Changing a minibinder against histidinol-phosphatase

Target, histidinol-phosphatase: MSDKAPSIATWKEDLDLILSAAVAAGETALRYFRNKPDVRWKNEGRSPVSEADIAANDILKERLLLARPNYGWLSEETDDDQSRLSCETVFVVDPIDGTRAFIAGKDLWCVSVAVVHRGQPVAGVLYAPALDEIFQATVDGPALKNGTGIQVRDVNDGEALHVAVAEDIVSSLAPSYRNGIVRVPHVPSLAYRLAMVADGRIDGTVVKKNSHDWDLAAADLILERAGGGLNTLESQALSYNRPNVVHGLLCAASKAALPGLLAASRTLEGH

Starting binder: MKEEKKEEELKEFLKLAEKVLEYAEEKGLKFEPIFYKTSSGSYVFILWNDDSDNGILVGYDAETEEVRISI

In silico complex, binder last:
């Protein structure tokens, strides 16, 4: 029977599946990009969604659930009836992470697809079509960018950490920490910002409260496999596919940089 | 009657977009204004800011005839 946890060879098949689906979804979204896409408003008029988000979601859902009909489904663009809670394995999807950037015609947006098994990401893909970049990992494999291994930056003694934070966040960090870092300007796609830690372009970032599973799951795995971590202020790793998919304030960094960033970020509780 | 509601909603959109622009200028915010009409006839106005999570998007949804703001 199929009640055993899949092996690493099985997760590679799932990685190949979500990679192919993410590419198809991202190519569909590109047809709308900078082409005056229709915008609708969700969450009682508070959040925009474009027709590209919907089209990408439909392609992902069709392809992934056709291939894995017994997996659960959690997507930003699909109403959550919580039937996923009875599933050991769930697709966790953001069809376009960085919808505002997409609507604004900015390049920094990506398709995010993860396979989550028993609350933990086991395969993940980020596809940034406007940048022609693909990030991927399985739970036991390397983090890859466009097929090449990536890792967090190995910062030499005496070098300042490069931390990507918005101006209002940097001003609220503990002063001793703030004075010792090099600020990198904000990156609007949360998943892509986490991938920038994974490929060593930045050493850390702060994630404001109210991110959701679909913002995080694929990038969390890719970052872990690259030698980094995404943690709560209590230094805890995340668990996914819970009844509440919303997370509080988080920090992401290389393993070496993470403790200092967590300590400095305690002044941000309530952001 | 429906035409009058549509005109008033569009006027509300324009006033809101103007207020958002004035706010950004008063605060000295660096922004790129982006404005377009979608294929369905909706309007999108964005003050894009490379340095912040908090871009401001004002939309007029021609299908629902409602003005929306997203921060």

Nothing here was measured in an experiment; the structures and binding effects are all computational predictions.

1. The binder's asparagine 54 was changed to tryptophan and aspartate 61 to glutamine. Asn54 had grazed target Lys208, and Asp61 had brushed target Val39, Arg40 and Trp41. The predicted binding verdict was steady, so the starting design stayed the parent. Gln61 rested against target Arg40, while Trp54 found no lasting partner, which probably left its large ring with little to contribute.

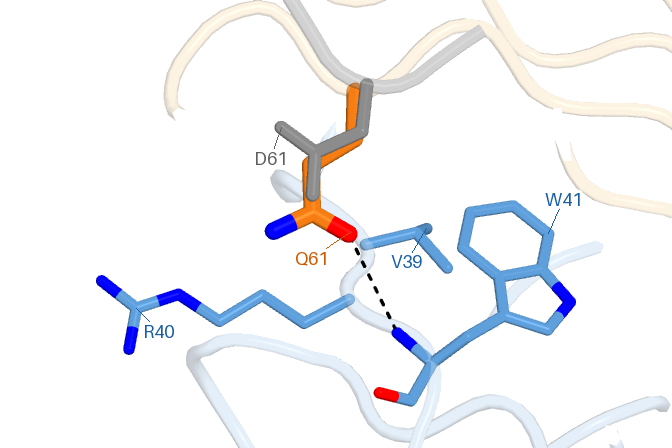
Binder aspartate 61 (gray) to glutamine (orange), with target Val39, Arg40 and Trp41 in blue. Here and below, any dashes link polar atoms that lie close in one sampled model; only those that persist from model to model count as bonds in the text.

2. This candidate changed tyrosine 36 to tryptophan and serine 52 to isoleucine. Tyr36, on the binder's first strand, had lain against target Lys36 and Pro37 and hydrogen-bonded to the Ile103 backbone; Ser52 had skimmed target Ala166 and His186. Predicted binding was far down against the parent. Trp36 bonded to the target's Pro37 backbone instead, binder Thr38 lost its packing there, and Ile52 made no stable contact. The bulkier ring may have fitted poorly, though either change could be responsible.

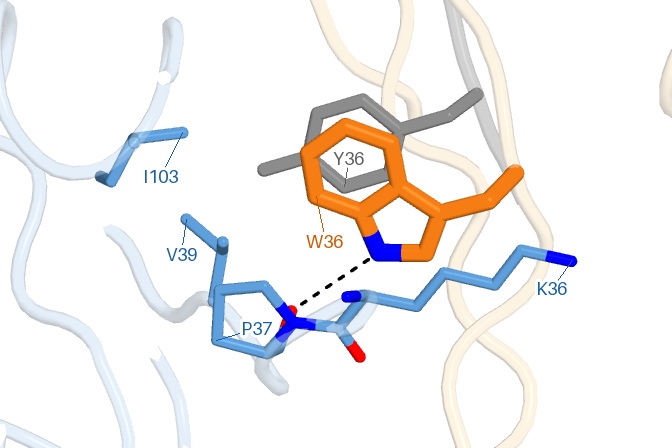
Binder tyrosine 36 to tryptophan, beside target Lys36, Pro37, Val39 and Ile103.

3. In the binder, isoleucine 34 went to leucine, and aspartates 51 and 53 to asparagine. Ile34 had touched target Ala104, Asp51 had loosely bordered the region around target Pro185, and Asp53 had bonded to target His186 and Lys208. The model indicated essentially unaltered binding. Leu34 kept its contact, while Asn53 lost the salt bridge to target Lys208 but bonded to the His186 backbone. A new bridge from binder Asp50 to target Lys106 may have compensated.

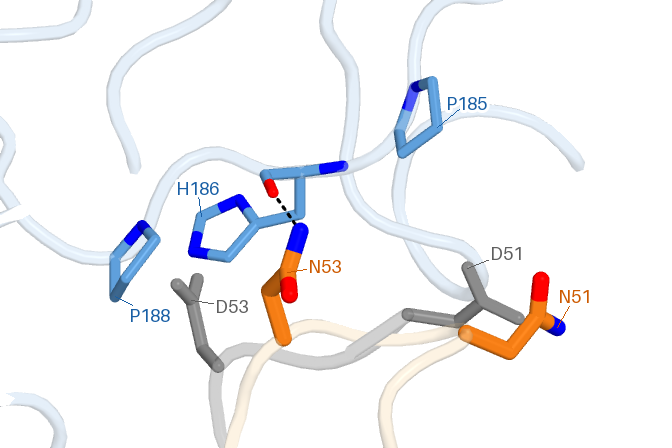
Binder aspartates 51 and 53 to asparagine near target Pro185, His186 and Pro188, with the old binder overlaid on the new pose.

4. Next came binder isoleucine 34 to methionine, serine 40 to alanine and isoleucine 69 to asparagine. Ile34 had sat on target Ala104, Ser40 had hydrogen-bonded to target Asp38, and Ile69 had grazed target Gly45 and Arg46. The computed verdict was much worse binding. Met34 kept its contact, but Ala40 no longer bonded to target Asp38, and binder Gly55 and Ser70 also lost hydrogen bonds. Losing serine's particular fit could explain this, as could placing asparagine, a poor strand former, in the fourth strand.

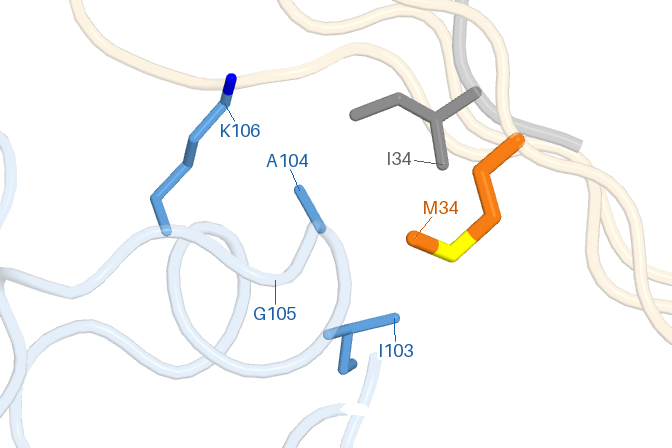
Binder isoleucine 34 to methionine, with target Ile103, Ala104, Gly105 and Lys106.

5. On the binder's fourth strand, arginine 68 went to leucine and serine 70 to glutamine. Arg68 had leaned on target Trp41 and Gly45, and Ser70 had bonded to the target's Arg46 backbone. Predicted binding was flat against the parent. Leu68 kept the same partners, suggesting that this contact needed no charge. Gln70 additionally reached target Ser47 and Arg100, perhaps offset by binder Leu57 parting from target Ile103.

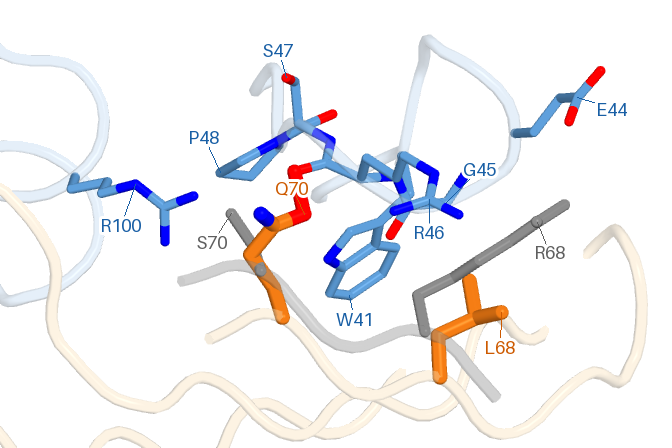
Binder arginine 68 to leucine and serine 70 to glutamine, among target Trp41, Gly45, Arg46, Ser47 and Arg100.

6. This candidate changed lysine 37 to leucine, leucine 57 to isoleucine and glutamate 63 to serine. Lys37 had brushed target Lys36, Leu57 had nestled against target Trp41, Pro48 and Ile103, and Glu63 had formed a salt bridge with target Arg40. The model returned about the same binding. Leu37 stayed marginal, Ile57 met target Trp41 and Arg100, and Ser63 had no regular partner. The salt bridge seemed dispensable, as ion pairs exposed to water often are.

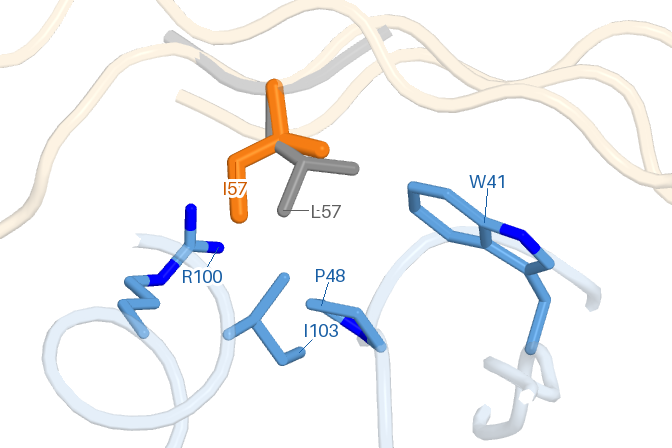
Binder leucine 57 to isoleucine, with target Trp41, Pro48, Arg100 and Ile103.

7. Binder leucine 57 to isoleucine was now paired with arginine 68 to histidine. Both old residues had touched target Trp41, with Leu57 also reaching target Pro48 and Ile103, and Arg68 target Gly45. The predicted verdict was improved binding, and this candidate became the parent. Ile57 lay against target Arg100, while His68 kept arginine's partners. Isoleucine suits strands, and a compact ring may sit well against tryptophan, but the contacts alone did not explain the gain.

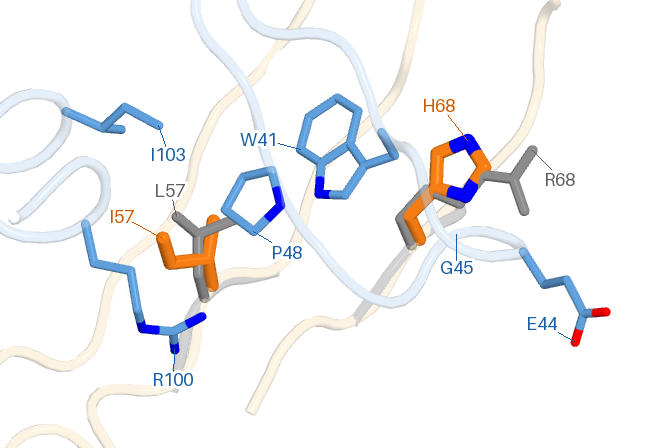
Binder leucine 57 to isoleucine and arginine 68 to histidine, around target Trp41, Gly45, Pro48, Arg100 and Ile103.

8. The binder's serine 39 went to lysine, glycine 55 to alanine and serine 70 to alanine. Ser39 had hydrogen-bonded to target Asp38, and the Gly55 backbone to target Arg100. Ser70 had bonded to target Trp41 and the Arg46 backbone while touching Pro48. Predicted binding was up against the parent, and all these changes were carried forward. Ala55 kept its backbone bond and added packing against target Arg100, Ala70 settled on target Trp41 and Pro48, and Lys39 made only glancing contacts. Binder Ile57 also reached target Trp41, and binder His68 bonded to the target's Gly45 backbone. Snugger nonpolar packing was a plausible cause, though no change was tested alone.

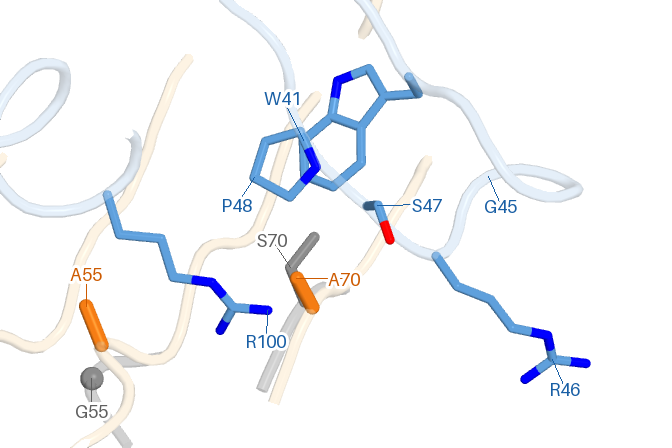
Binder glycine 55 and serine 70 to alanine, with target Trp41, Arg46, Pro48 and Arg100.

9. This candidate changed tyrosine 36 to aspartate, aspartate 51 to alanine and aspartate 53 to tyrosine. Tyr36 had spanned target Lys36, Pro37 and Ile103. In the new parent, Asp51 and Asp53 had formed salt bridges with target Arg183 and Lys208 respectively, and both had bonded to target His186. The model indicated impaired binding. Asp36 paired with target Lys36, Ala51 hardly engaged, and Tyr53 lay toward target Lys106 and Leu108. These contacts apparently could not replace the acidic loop's bonds, the ring at binder position 36, or both.

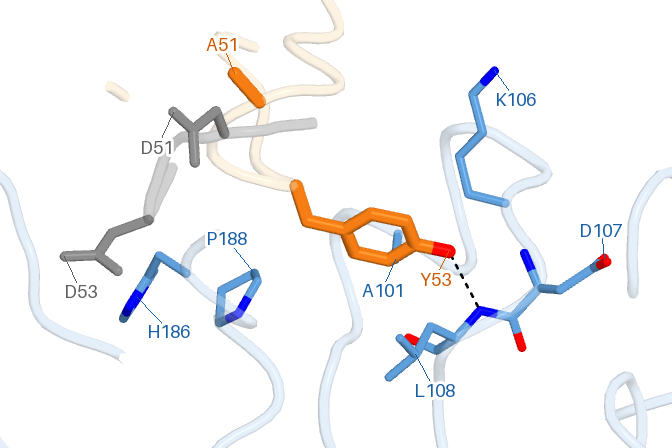
Binder aspartate 51 to alanine and aspartate 53 to tyrosine near target Lys106, Leu108, His186 and Pro188, with the old binder overlaid on the new pose.

10. Binder aspartate 51 went to glutamate and histidine 68 back to arginine. Asp51 had bonded to target Arg183 and His186, close to the like charge of Glu167; His68 had engaged target Trp41 and Gly45. The computed binding verdict was worse. Glu51 lost those bonds yet stayed near target Glu167, and Arg68 kept the packing without the hydrogen bond to target Gly45. The longer acid probably retained the repulsion without the attraction, although the reversion may also have contributed.

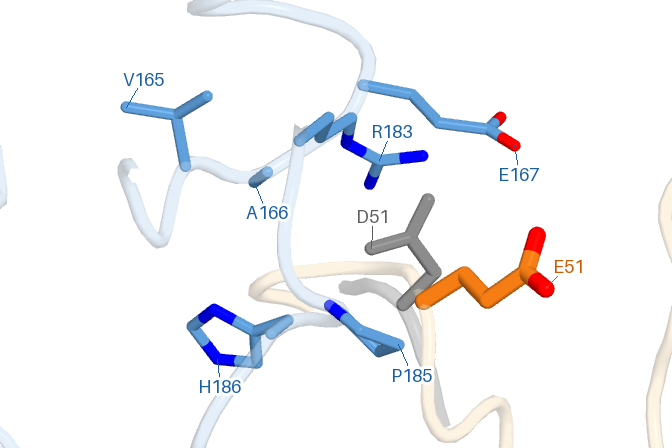
Binder aspartate 51 to glutamate, beside target Glu167, Arg183, Pro185 and His186.

11. Next were binder tyrosine 36 to valine, isoleucine 57 to valine and isoleucine 71 to leucine. Tyr36 had contacted target Lys36, Pro37 and Ile103, Ile57 had met target Trp41 and Arg100, and Ile71 had skimmed that same arginine. Predicted binding was level with the parent. Val36 scarcely reached the target, Val57 kept its partners, and the Leu71 backbone bonded to target Arg100. A new backbone hydrogen bond between binder Lys39 and target Lys36 may have helped offset the missing ring.

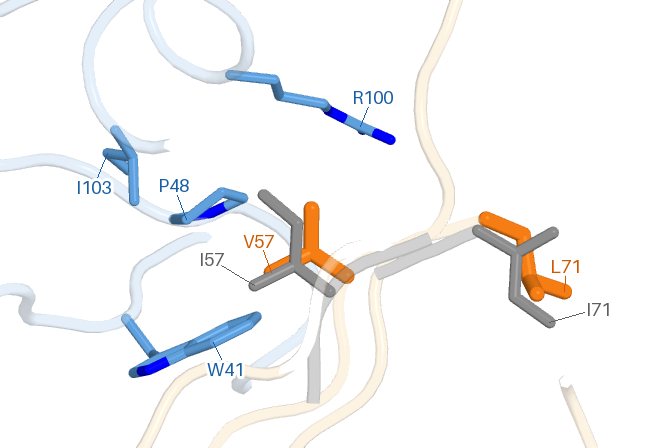
Binder isoleucine 57 to valine and isoleucine 71 to leucine, with target Trp41, Pro48, Arg100 and Ile103.

12. This candidate changed glutamate 7 to lysine, glutamate 63 to lysine and isoleucine 71 to valine. Glu7, in the binder's helix, had made no lasting target contact, Glu63 had paired with target Arg40, and Ile71 had grazed target Arg100. The model showed binding largely unaltered. Neither lysine engaged the target, and Val71 stayed peripheral. Since even a charge reversal was tolerated, the bridge to target Arg40 again looked unimportant.

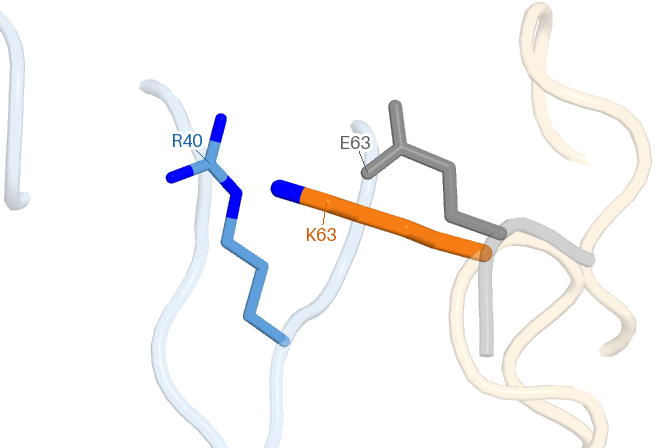
Binder glutamate 63 to lysine, with target Arg40.

13. The binder's alanine 24 went to isoleucine, aspartate 53 to glutamate and isoleucine 71 to valine. Helical Ala24 had no regular target partner, Asp53 had bonded to target His186 and Lys208, and Ile71 had brushed target Arg100. The predicted verdict was far weaker binding. Glu53 still touched its partners but lost the hydrogen bond and salt bridge, while Ile24 and Val71 gained nothing. Val71 had just been tolerated, so suspicion fell on the longer acid or on Ile24 crowding the binder's own fold.

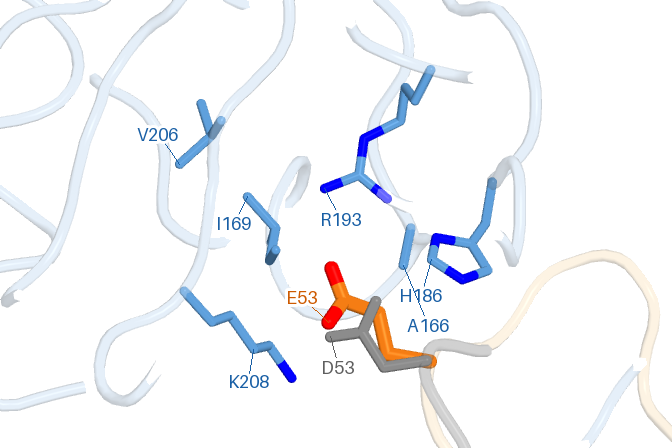
Binder aspartate 53 to glutamate, among target Ala166, His186, Arg193 and Lys208.

14. Binder isoleucine 34 went to tyrosine and aspartate 51 to glutamate. Ile34 had rested on target Ala104, and Asp51 had bonded to target Arg183 and the His186 backbone. Predicted binding was down against the parent. Tyr34 made no consistent contact, and Glu51 only skirted target Pro185 and His186. Both candidates carrying Glu51 had now lost ground, suggesting that aspartate's length mattered, though neither isolated it.

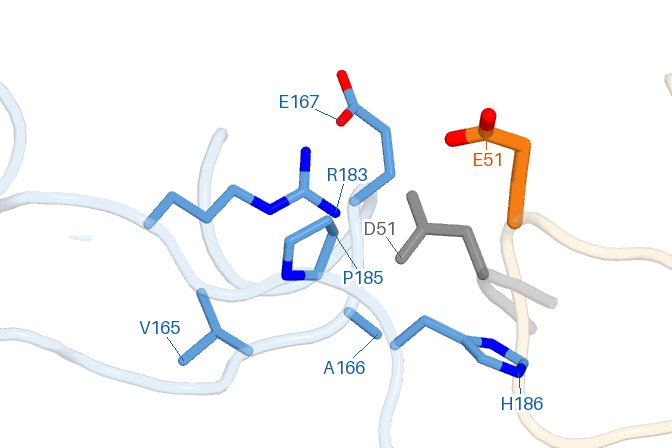
Binder aspartate 51 to glutamate, with target Glu167, Arg183, Pro185 and His186.

15. This candidate changed lysine 39 to serine, aspartate 50 to arginine and aspartate 61 to asparagine. Lys39 had lightly touched target Asn35, Lys36 and Asp38, Asp50 had grazed target His186, and Asp61 had leaned on target Trp41. The model gave roughly unchanged binding. The new residues all made only faint contacts. These positions probably contributed little, hinting that the alanines mattered more than the lysine in candidate 8.

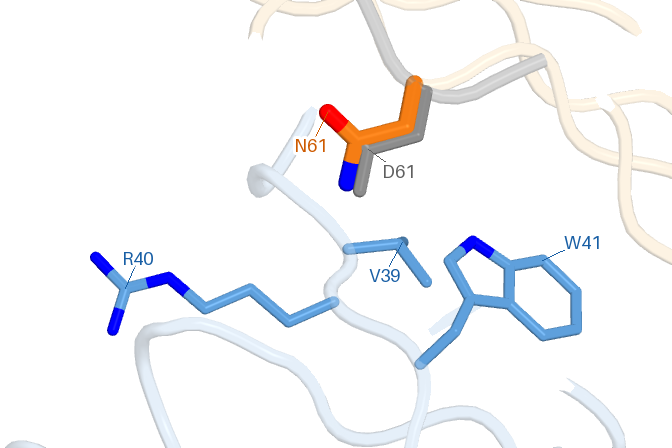
Binder aspartate 61 to asparagine, beside target Val39, Arg40 and Trp41.

16. In the binder, isoleucine 46 went to leucine, aspartate 53 to glutamate and glutamate 63 to asparagine. Ile46 had covered target Ile103 and Ala104, Asp53 had bonded to target His186 and Lys208, and Glu63 to target Arg40. The computed binding verdict was steady. Leu46 kept its packing and Asn63 disengaged. Glu53 lost its salt bridge but this time retained the hydrogen bond to target His186. Glutamate could thus be tolerated here, making Ile24 the likelier problem in candidate 13.

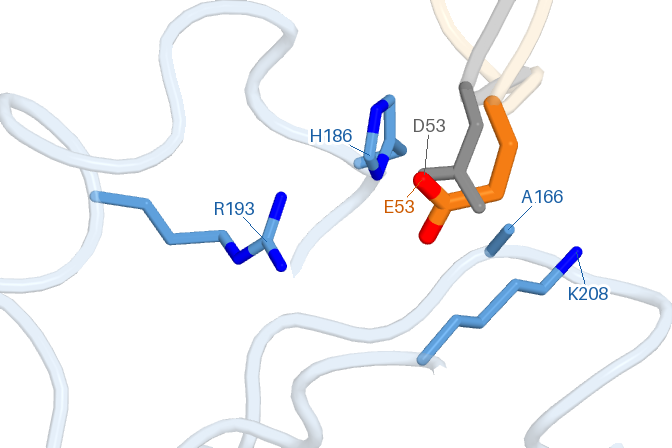
Binder aspartate 53 to glutamate, with target Ala166, His186, Arg193 and Lys208.

17. This candidate changed glutamate 32 to leucine, serine 40 to threonine and glutamate 63 to aspartate. Glu32 and Glu63 had formed salt bridges with target Lys106 and Arg40 respectively, and Ser40 had bonded to target Asp38 through backbone and side chain. Predicted binding was sharply down against the parent. Both bridges disappeared, Thr40 kept the side-chain bond but not the backbone one, and Asp63 sat near target Asp38. That repulsion, the lost pairing with target Lys106 and threonine's extra bulk were all plausible causes.

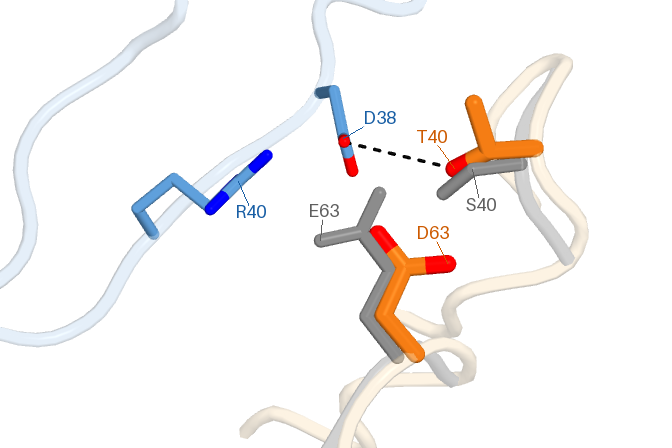
Binder serine 40 to threonine and glutamate 63 to aspartate, near target Asp38 and Arg40.

The best design overall was candidate 8, combining serine 39 to lysine, glycine 55 to alanine, leucine 57 to isoleucine, arginine 68 to histidine and serine 70 to alanine. It was predicted to bind far better than the start, with a confidently modelled interface.

Final binder: MKEEKKEEELKEFLKLAEKVLEYAEEKGLKFEPIFYKTKSGSYVFILWNDDSDNAIIVGYDAETEEVHIAI

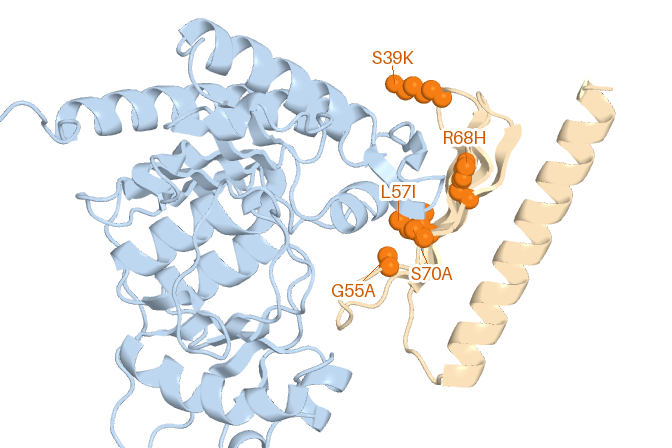
The final complex, with the target in pale blue, the binder in pale orange and side chains that differ from the start as orange spheres.

For this target, the predictions favored compact side chains around its Trp41, Gly45, Pro48 and Arg100, supplied by binder Ala55, Ile57, His68 and Ala70. The target's Ala104 region was covered by hydrophobic binder residues: isoleucine or leucine at 34 and 46, plus Trp48, which was never varied. The favored polar contacts were binder Ser40 with target Asp38, binder Glu32 with target Lys106, binder Asp51 with target Arg183, and a residue at binder position 53 able to hydrogen-bond to target His186.

The predictions tolerated several replacements at binder positions 61 and 63, and valine at 36. They went against candidates with tryptophan or aspartate at 36, methionine or tyrosine at 34, glutamate at 51, aspartate at 63, or replacements for Ala24, Glu32, Ser40, Ser52 or Ile69. Because those changes always came with others, each is a reason for caution rather than an established cause.